Engineer: The target is the HK97 family phage prohead protease from Pseudoruminococcus massiliensis.

Target sequence: MRILQIEIRSSNEAVISGYVNAVERDSRIMPKGKGATAVRSFVERVRAGTFDKAIKRGTPIELRFNHDKIIGDTTSNLELYEDNIGLYARAIISDTEVIEKAQRGELRGWSFGFISEGESWDKEGELDRRTLEDIDLKEVSILD

Starting minibinder: DDDDDDIEVAISVSRDLEEGTAFGRLIVIKRLPDGGLLELSMTLFFDEVDDETVEEAREILEEKAEEMVERFAR

Predicted starting complex, target first:
Amino acid sequence: MRILQIEIRSSNEAVISGYVNAVERDSRIMPKGKGATAVRSFVERVRAGTFDKAIKRGTPIELRFNHDKIIGDTTSNLELYEDNIGLYARAIISDTEVIEKAQRGELRGWSFGFISEGESWDKEGELDRRTLEDIDLKEVSILD
Amino acid sequence: DDDDDDIEVAISVSRDLEEGTAFGRLIVIKRLPDGGLLELSMTLFFDEVDDETVEEAREILEEKAEEMVERFAR
């Protein structure tokens, strides 16, 4: 099943939806590069309710393409909510570049950009665990 | 100082065999000069858990990781 649900309505309108991220699901993080120090794996998750709190702040959250081009926001064409799976997005897209890529099957998924404003760290065995509890959700992106 | 770069990349693929789903996650973190962390996170979601699907997810996330790092470096 594809993580992007795409409905092409015309050359100037598409509906793109799907889950941006899950809540309460541990992700084992294995940093790719090495700095001057040893690289360690850690576990990260988003606490249930974190996205809902961010959305309910009422500040517009941007919709972007590739974390760059702004193609909307929550006051116009982007609907965001959290359910028991995670952060769900539904966007009505009028940007021609994004629609053409959607038609060619070139869109790969969702992502989000944020500033952490509240997190906790603990240990689960030998792994450090980061739990995101309060975020300033800046944007949600469709990626190619 | 020998600390990490300003940009960190992390990739994971996890499975939920009870639900029959898999999640791929890519995180790119940039440390801001004021001490804040700007994070970008991509998620791939599947309702299949076989090993071939998981390996394809990892390959896709590694490709996107390179692209996101280049964008942060600009």

Every structure and every change in binding here is a prediction, with nothing measured.

Engineer: The first step changes binder Arg58 to Lys. What happens?

Analyst: Predicted binding is essentially unchanged. Arg58, in the binder's helix, has no lasting contact with the target, and the substitution keeps its charge. The variant's pose is too uncertain to interpret, so the starting sequence remains the working design.

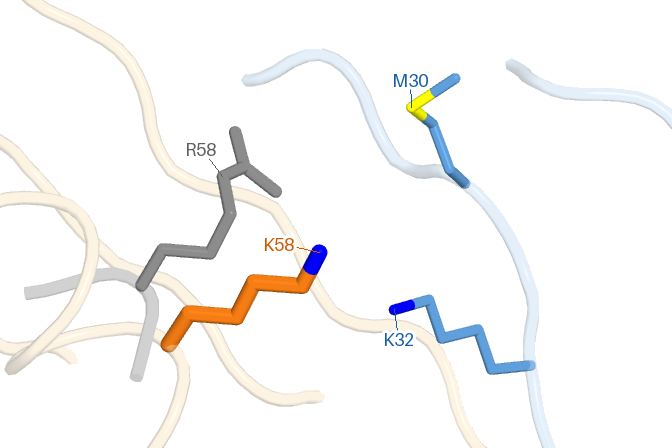
Binder Arg58 to Lys near target Met30 and Lys32, with the old side chain gray, the new one orange and target residues blue. Here and below, any dashes link polar atoms that lie close in one sampled model; some don't hold up in repeat predictions, and the text doesn't count them.

Engineer: What about Ile27 to Thr with Glu62 to Leu?

Analyst: The predicted effect is negative. Binder Ile27, on the second strand, rests against target Ile29, while Glu62 in the helix only grazes target Lys32. A polar threonine may weaken that hydrophobic pairing, but the variant has no reliable pose, and either substitution could be responsible.

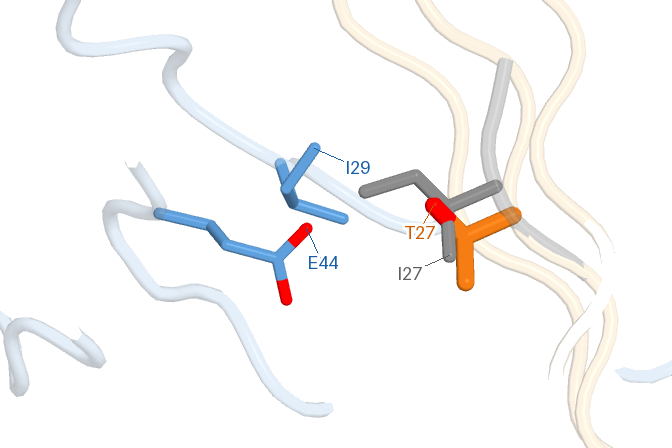
Binder Ile27 to Thr, with target Ile29 and Glu44.

Engineer: Next come Asp16 to Gly and Met42 to Ser.

Analyst: Together they are predicted to strengthen binding greatly, and both enter the working design. On the binder's third strand, Met42 lies against target Ser111 and Leu143. Serine leaves Leu143 but adds a hydrogen bond to Ser111. In a binder loop, Gly16 gives up the aspartate's salt bridge to target Arg25.

Other contacts rearrange too. Binder Leu37 gains a backbone hydrogen bond with target Ser116, and binder Glu63 loses its salt bridge to target Arg108. A smaller residue at 42 may let the strand settle closer to the target, though neither substitution can be credited alone.

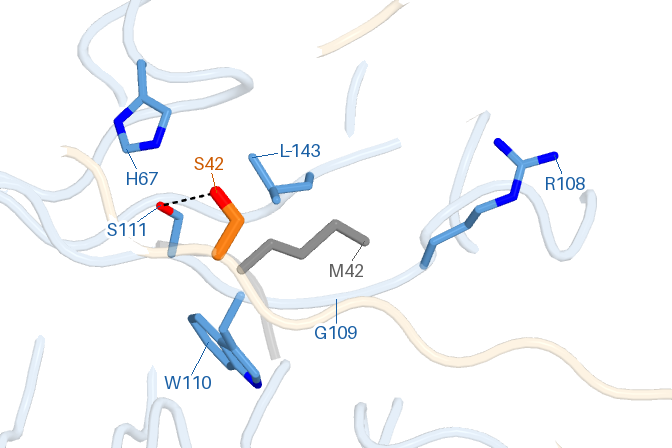
Binder Met42 to Ser, with target His67, Arg108, Gly109, Trp110, Ser111 and Leu143.

Engineer: How does Val9 to Asp with Leu44 to Met fare?

Analyst: This pair is predicted to weaken binding, so it is dropped. Binder Met44 touches target Arg108 and Leu143 just as leucine does. On the binder's first strand, however, Asp9 loses valine's backbone hydrogen bond with target Lys32. The pose shifts, and binder Ala10 leaves target Ile29. Aspartate is a poor strand former, which makes it the likelier cause.

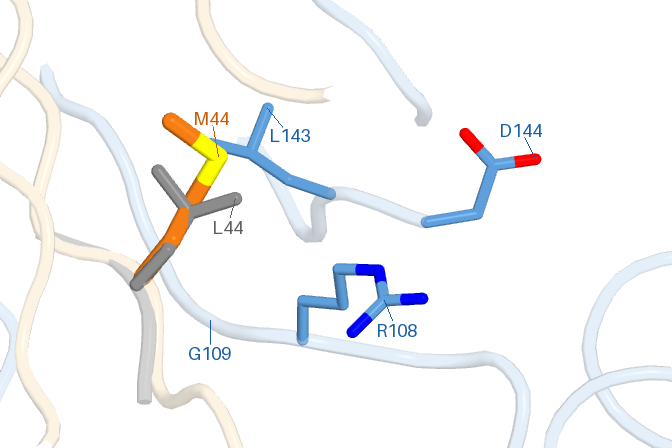
Binder Leu44 to Met, with target Arg108, Gly109, Leu143 and Asp144.

Engineer: And Ser12 to Gly with Leu37 to Lys?

Analyst: The predicted effect is neutral, so the working design stands. Binder Gly12 lacks the hydroxyl that bonds to the backbone of target Arg28. Binder Lys37 keeps the bond with target Ser116, which joins two backbones and needs no particular side chain.

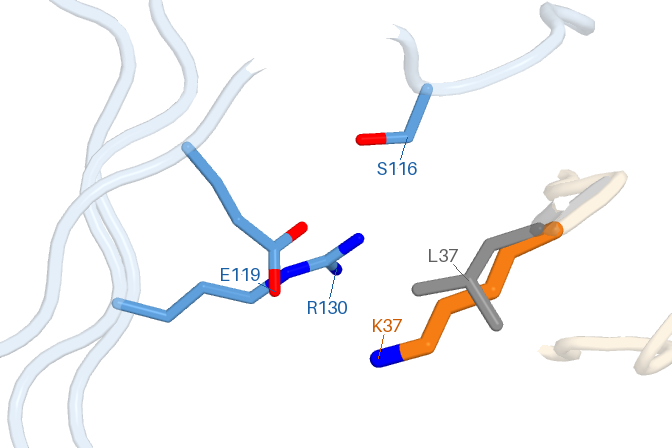
Binder Leu37 to Lys, with target Ser116, Glu119 and Arg130.

Engineer: What does Glu66 to Val do?

Analyst: It makes no real difference to predicted binding. In the working design, this position on the binder's helix holds no persistent target contact with either side chain.

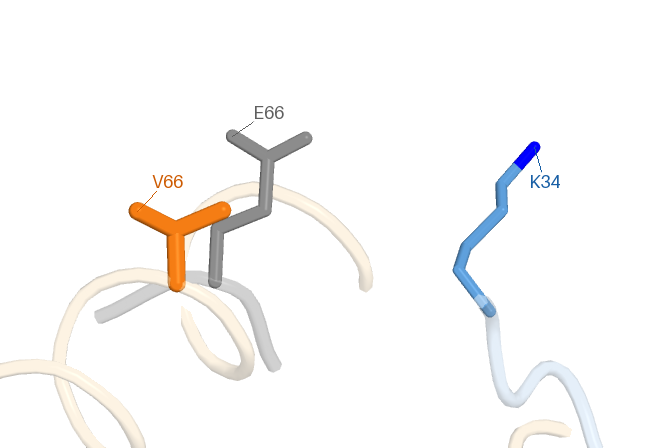
Binder Glu66 to Val, with target Lys34.

Engineer: Suppose Leu37 to His comes with Leu38 to Glu.

Analyst: Binding is predicted to stay about level. Binder His37 preserves the backbone bond with target Ser116, and Glu38 sits against target Ile115, which leucine only brushes. Meanwhile, binder Thr43 loses contact with target Ile3, and binder Arg71 loses its bond to the backbone of target Asn66. Neither substitution is kept.

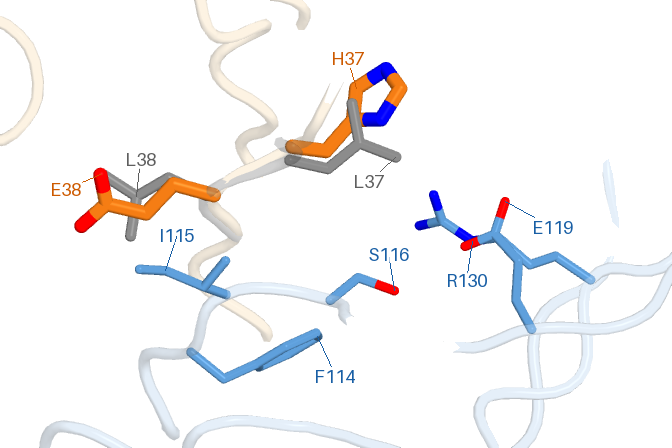
Binder Leu37 to His and Leu38 to Glu, with target Phe114, Ile115, Ser116, Glu119 and Arg130.

Engineer: What follows from Ser12 to Tyr?

Analyst: The predicted effect is negligible. Binder Tyr12 gives up the hydrogen bond to target Arg28 and finds no stable replacement, although binder Glu8 gains one to target Thr37. With glycine also tolerated, the serine's bond looks dispensable.

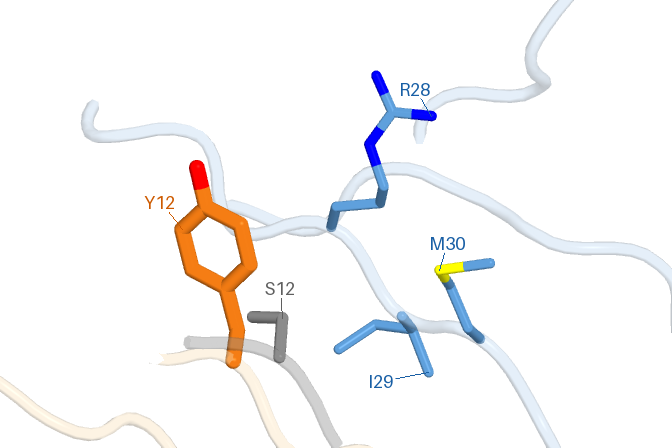
Binder Ser12 to Tyr, with target Arg28, Ile29 and Met30.

Engineer: The next step combines Glu8 to Gln and Ala10 to Val.

Analyst: Predicted binding hardly moves. Binder position 8 stays at the fringe, while Val10 trades alanine's contact with target Ile29 for target Met30 and Phe42. Binder Ile27 also loses Ile29, and binder Arg25 loses a hydrogen bond to target Ser27. The gains and losses may cancel, and the working design stays.

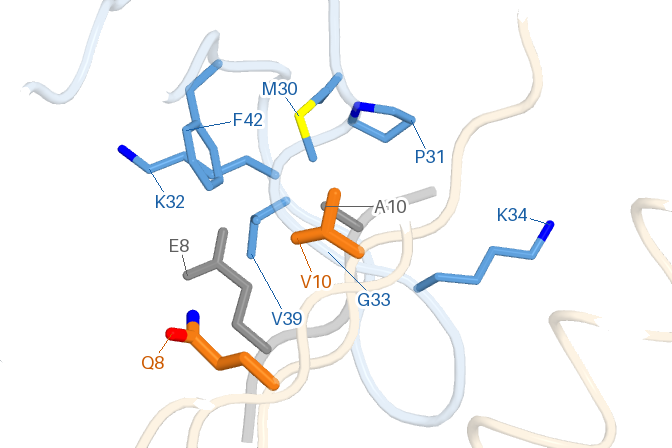
Binder Ala10 to Val and Glu8 to Gln, with target Met30, Pro31, Lys32, Gly33, Lys34, Val39 and Phe42.

Engineer: How about Leu40 to Met?

Analyst: No appreciable change in binding is predicted. On the binder's third strand, both side chains lean against target His67, so one hydrophobic residue stands in for another of similar size.

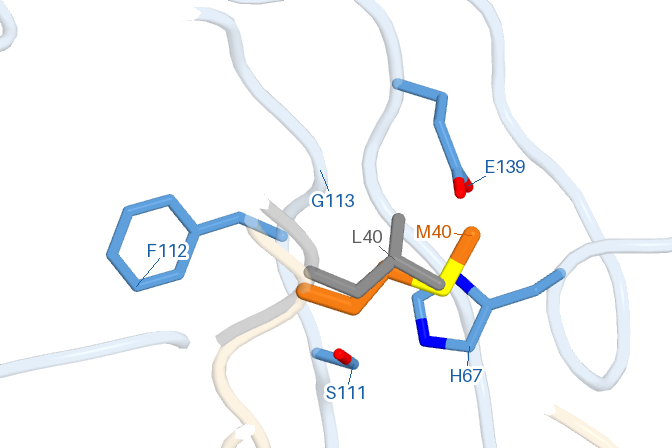
Binder Leu40 to Met, with target His67, Ser111, Phe112, Gly113 and Glu139.

Engineer: What happens with Glu39 to Gln and Ile60 to Val?

Analyst: The predicted effect is positive, and both join the working design. Binder Glu39 forms a salt bridge with target Arg130 but also sits near the negative charge of target Glu44. Glutamine's neutral amide can both donate and accept hydrogen bonds, and it bonds to both residues while keeping the backbone bond and side-chain contact with target Phe114.

In the binder's helix, Val60 touches target Arg108 more lightly than isoleucine, and Arg71 loses its bond to target Asn66. Relief of charge repulsion is the most plausible source of the gain, though the two substitutions are not separated.

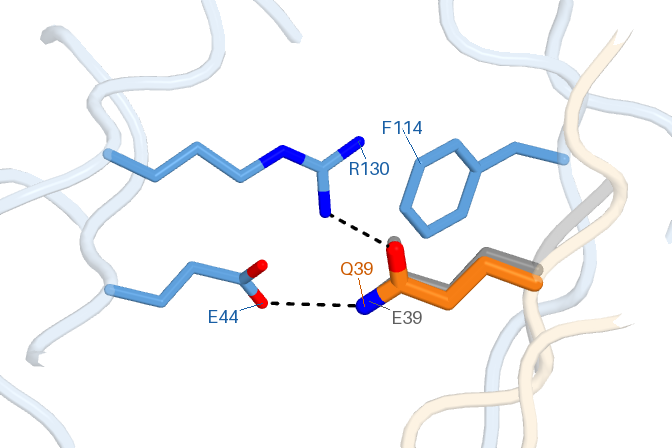
Binder Glu39 to Gln, with target Glu44, Phe114 and Arg130.

Engineer: And Glu19 to Arg?

Analyst: Reversing this charge leaves predicted binding much as it is. The residue lies in a binder loop, and neither version engages the target consistently.

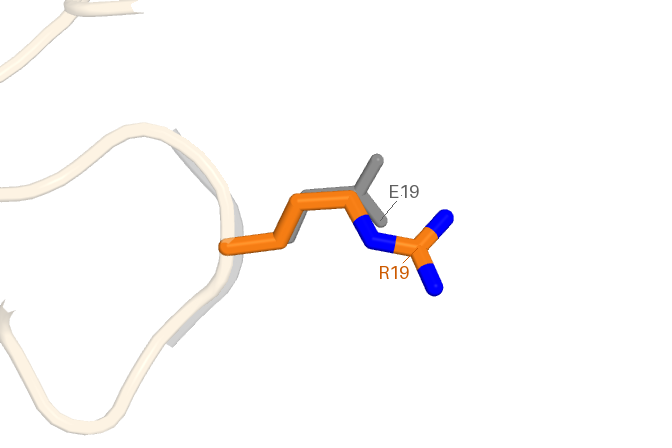
Binder Glu19 to Arg, with no target residue near enough to draw.

Engineer: Now take Glu8 to Asp with Leu37 to Phe.

Analyst: The pair is neutral for predicted binding and is not kept. Binder Asp8 gains contact with target Gly35 and a hydrogen bond to target Thr37. Binder Phe37 reaches target Ala36 and retains the backbone bond with Ser116. These added contacts bring no evident benefit.

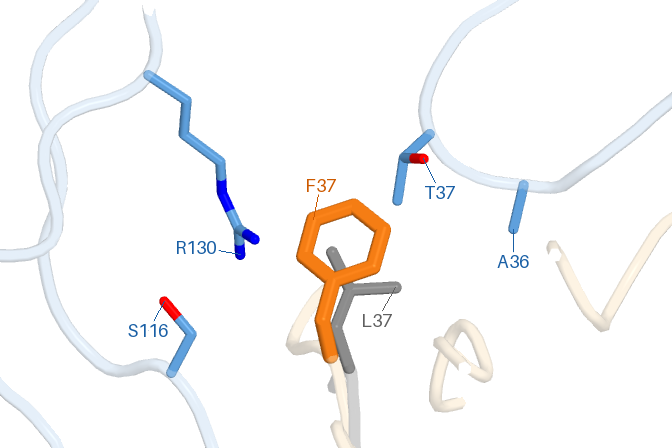
Binder Leu37 to Phe, with target Ala36, Thr37, Ser116 and Arg130.

Engineer: What about Val9 to Lys with Ser12 to Leu?

Analyst: These substitutions are predicted to weaken binding and are dropped. Binder Lys9 keeps the backbone bond with target Lys32 but brings a positive charge close to target Lys34. Binder Leu12 only skims target Arg28, as serine now does. Since position 12 tolerates both glycine and tyrosine, repulsion at position 9 is the likelier explanation.

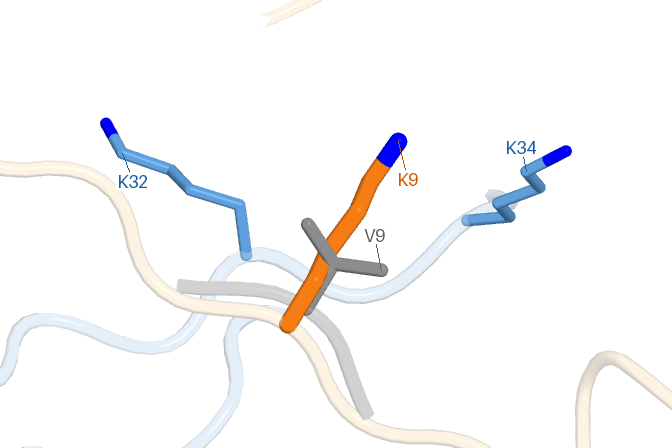
Binder Val9 to Lys, with target Lys32 and Lys34.

Engineer: How do Gly36 to Lys and Phe45 to Ser turn out?

Analyst: Their combined predicted effect is neutral. On the binder's third strand, Phe45 covers target Met1, Arg2 and Ile3. Serine touches only Ile3 of those, but keeps the backbone bond with target Arg108 and adds another hydrogen bond to that backbone. Binder Lys36 newly contacts target Ile115, and binder Ala10 reaches target Pro31. These gains may offset the missing ring, and the working design stands.

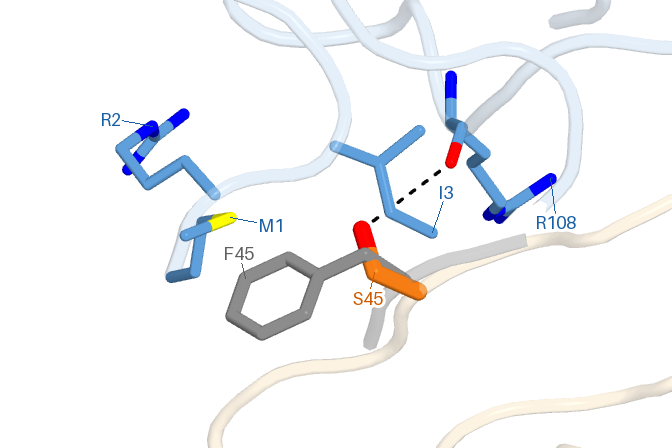
Binder Phe45 to Ser, with target Met1, Arg2, Ile3 and Arg108.

Engineer: What does Leu40 to Thr do?

Analyst: It is predicted to strengthen binding, and it enters the working design. The contacts do not explain why: binder Thr40 lies against target His67 as leucine does, and binder Ser42 loses some close contact with target Ser111 while keeping its hydrogen bond. Threonine is smaller and beta-branched, so it may fit better or steady the strand. That would also be consistent with methionine bringing no gain.

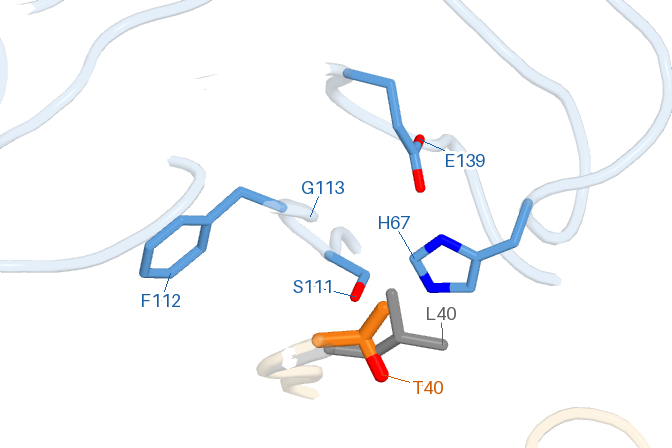
Binder Leu40 to Thr, with target His67, Ser111, Phe112, Gly113 and Glu139.

Engineer: Next are Glu8 to Gln and Ser41 to Asn.

Analyst: Predicted binding holds about steady, so neither is kept. Binder Asn41 preserves serine's backbone bonds with target Ser111 and Phe112, adding a hydrogen bond to target Glu44 and contact with Phe114. Binder Gln8 meets target Val39, while binder Val60 loses touch with target Arg108.

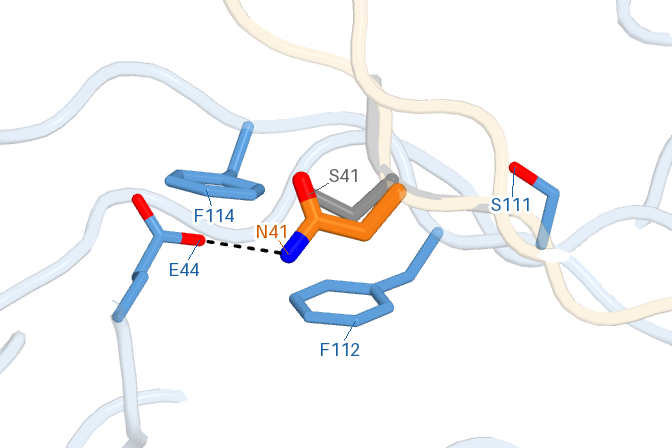
Binder Ser41 to Asn, with target Glu44, Ser111, Phe112 and Phe114.

Engineer: And Ala10 to Ile with Phe45 to Ile?

Analyst: The predicted effect is negative. Binder Ile10 loses alanine's contact with target Ile29. Binder Ile45 keeps target Ile3 and the backbone bond with Arg108, but loses Met1 and Arg2 without gaining serine's extra hydrogen bond. Two salt bridges also disappear, from binder Asp47 to target Arg2 and from binder Arg71 to target Asp68. Either substitution could contribute.

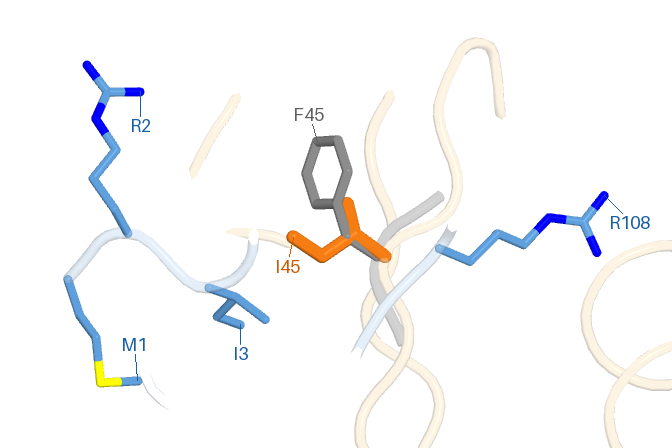
Binder Phe45 to Ile, with target Met1, Arg2, Ile3 and Arg108.

Engineer: Which design is best overall?

Analyst: The one carrying Asp16 to Gly, Glu39 to Gln, Leu40 to Thr, Met42 to Ser and Ile60 to Val. It is predicted to bind far more strongly than the starting design, and its interface is modelled with confidence.

Final sequence: DDDDDDIEVAISVSRGLEEGTAFGRLIVIKRLPDGGLLQTSSTLFFDEVDDETVEEAREVLEEKAEEMVERFAR

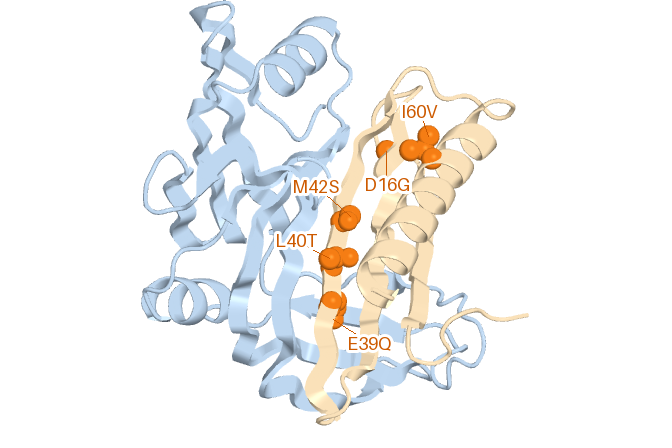
The final complex, with the target pale blue, the binder pale orange and side chains that differ from the start as orange spheres.

Engineer: So what does this target want from a binder?

Analyst: The predictions favor a strand that pairs with the target's backbone. Binder positions 37, 39, 41, 43 and 45 bond to target Ser116, Phe114, Phe112, Trp110 and Arg108, respectively. Along that strand, they favor a neutral amide at 39 between target Glu44 and Arg130, and small hydroxyl side chains at 40 and 42, beside target His67 and Ser111. Only Thr40's gain is isolated, and position 37 accepts varied side chains.

Hydrophobic contacts support the pairing: binder Phe23 and Phe45 meet target Ile3, Leu44 meets target Leu143, and Ala10 and Ile27 meet target Ile29. Binder Val9 adds a backbone bond with target Lys32, while binder Asp47, Lys64 and Arg71 form salt bridges with target Arg2, Asp144 and Asp68.

Judging from paired substitutions, the predictions disfavor either charge at binder position 9, a negative charge at 39 and a bulky methionine at 42. They also caution against losing the contacts with target Ile29 or Arg2 without compensation. Extra contacts around binder positions 8 and 37 bring no predicted gain.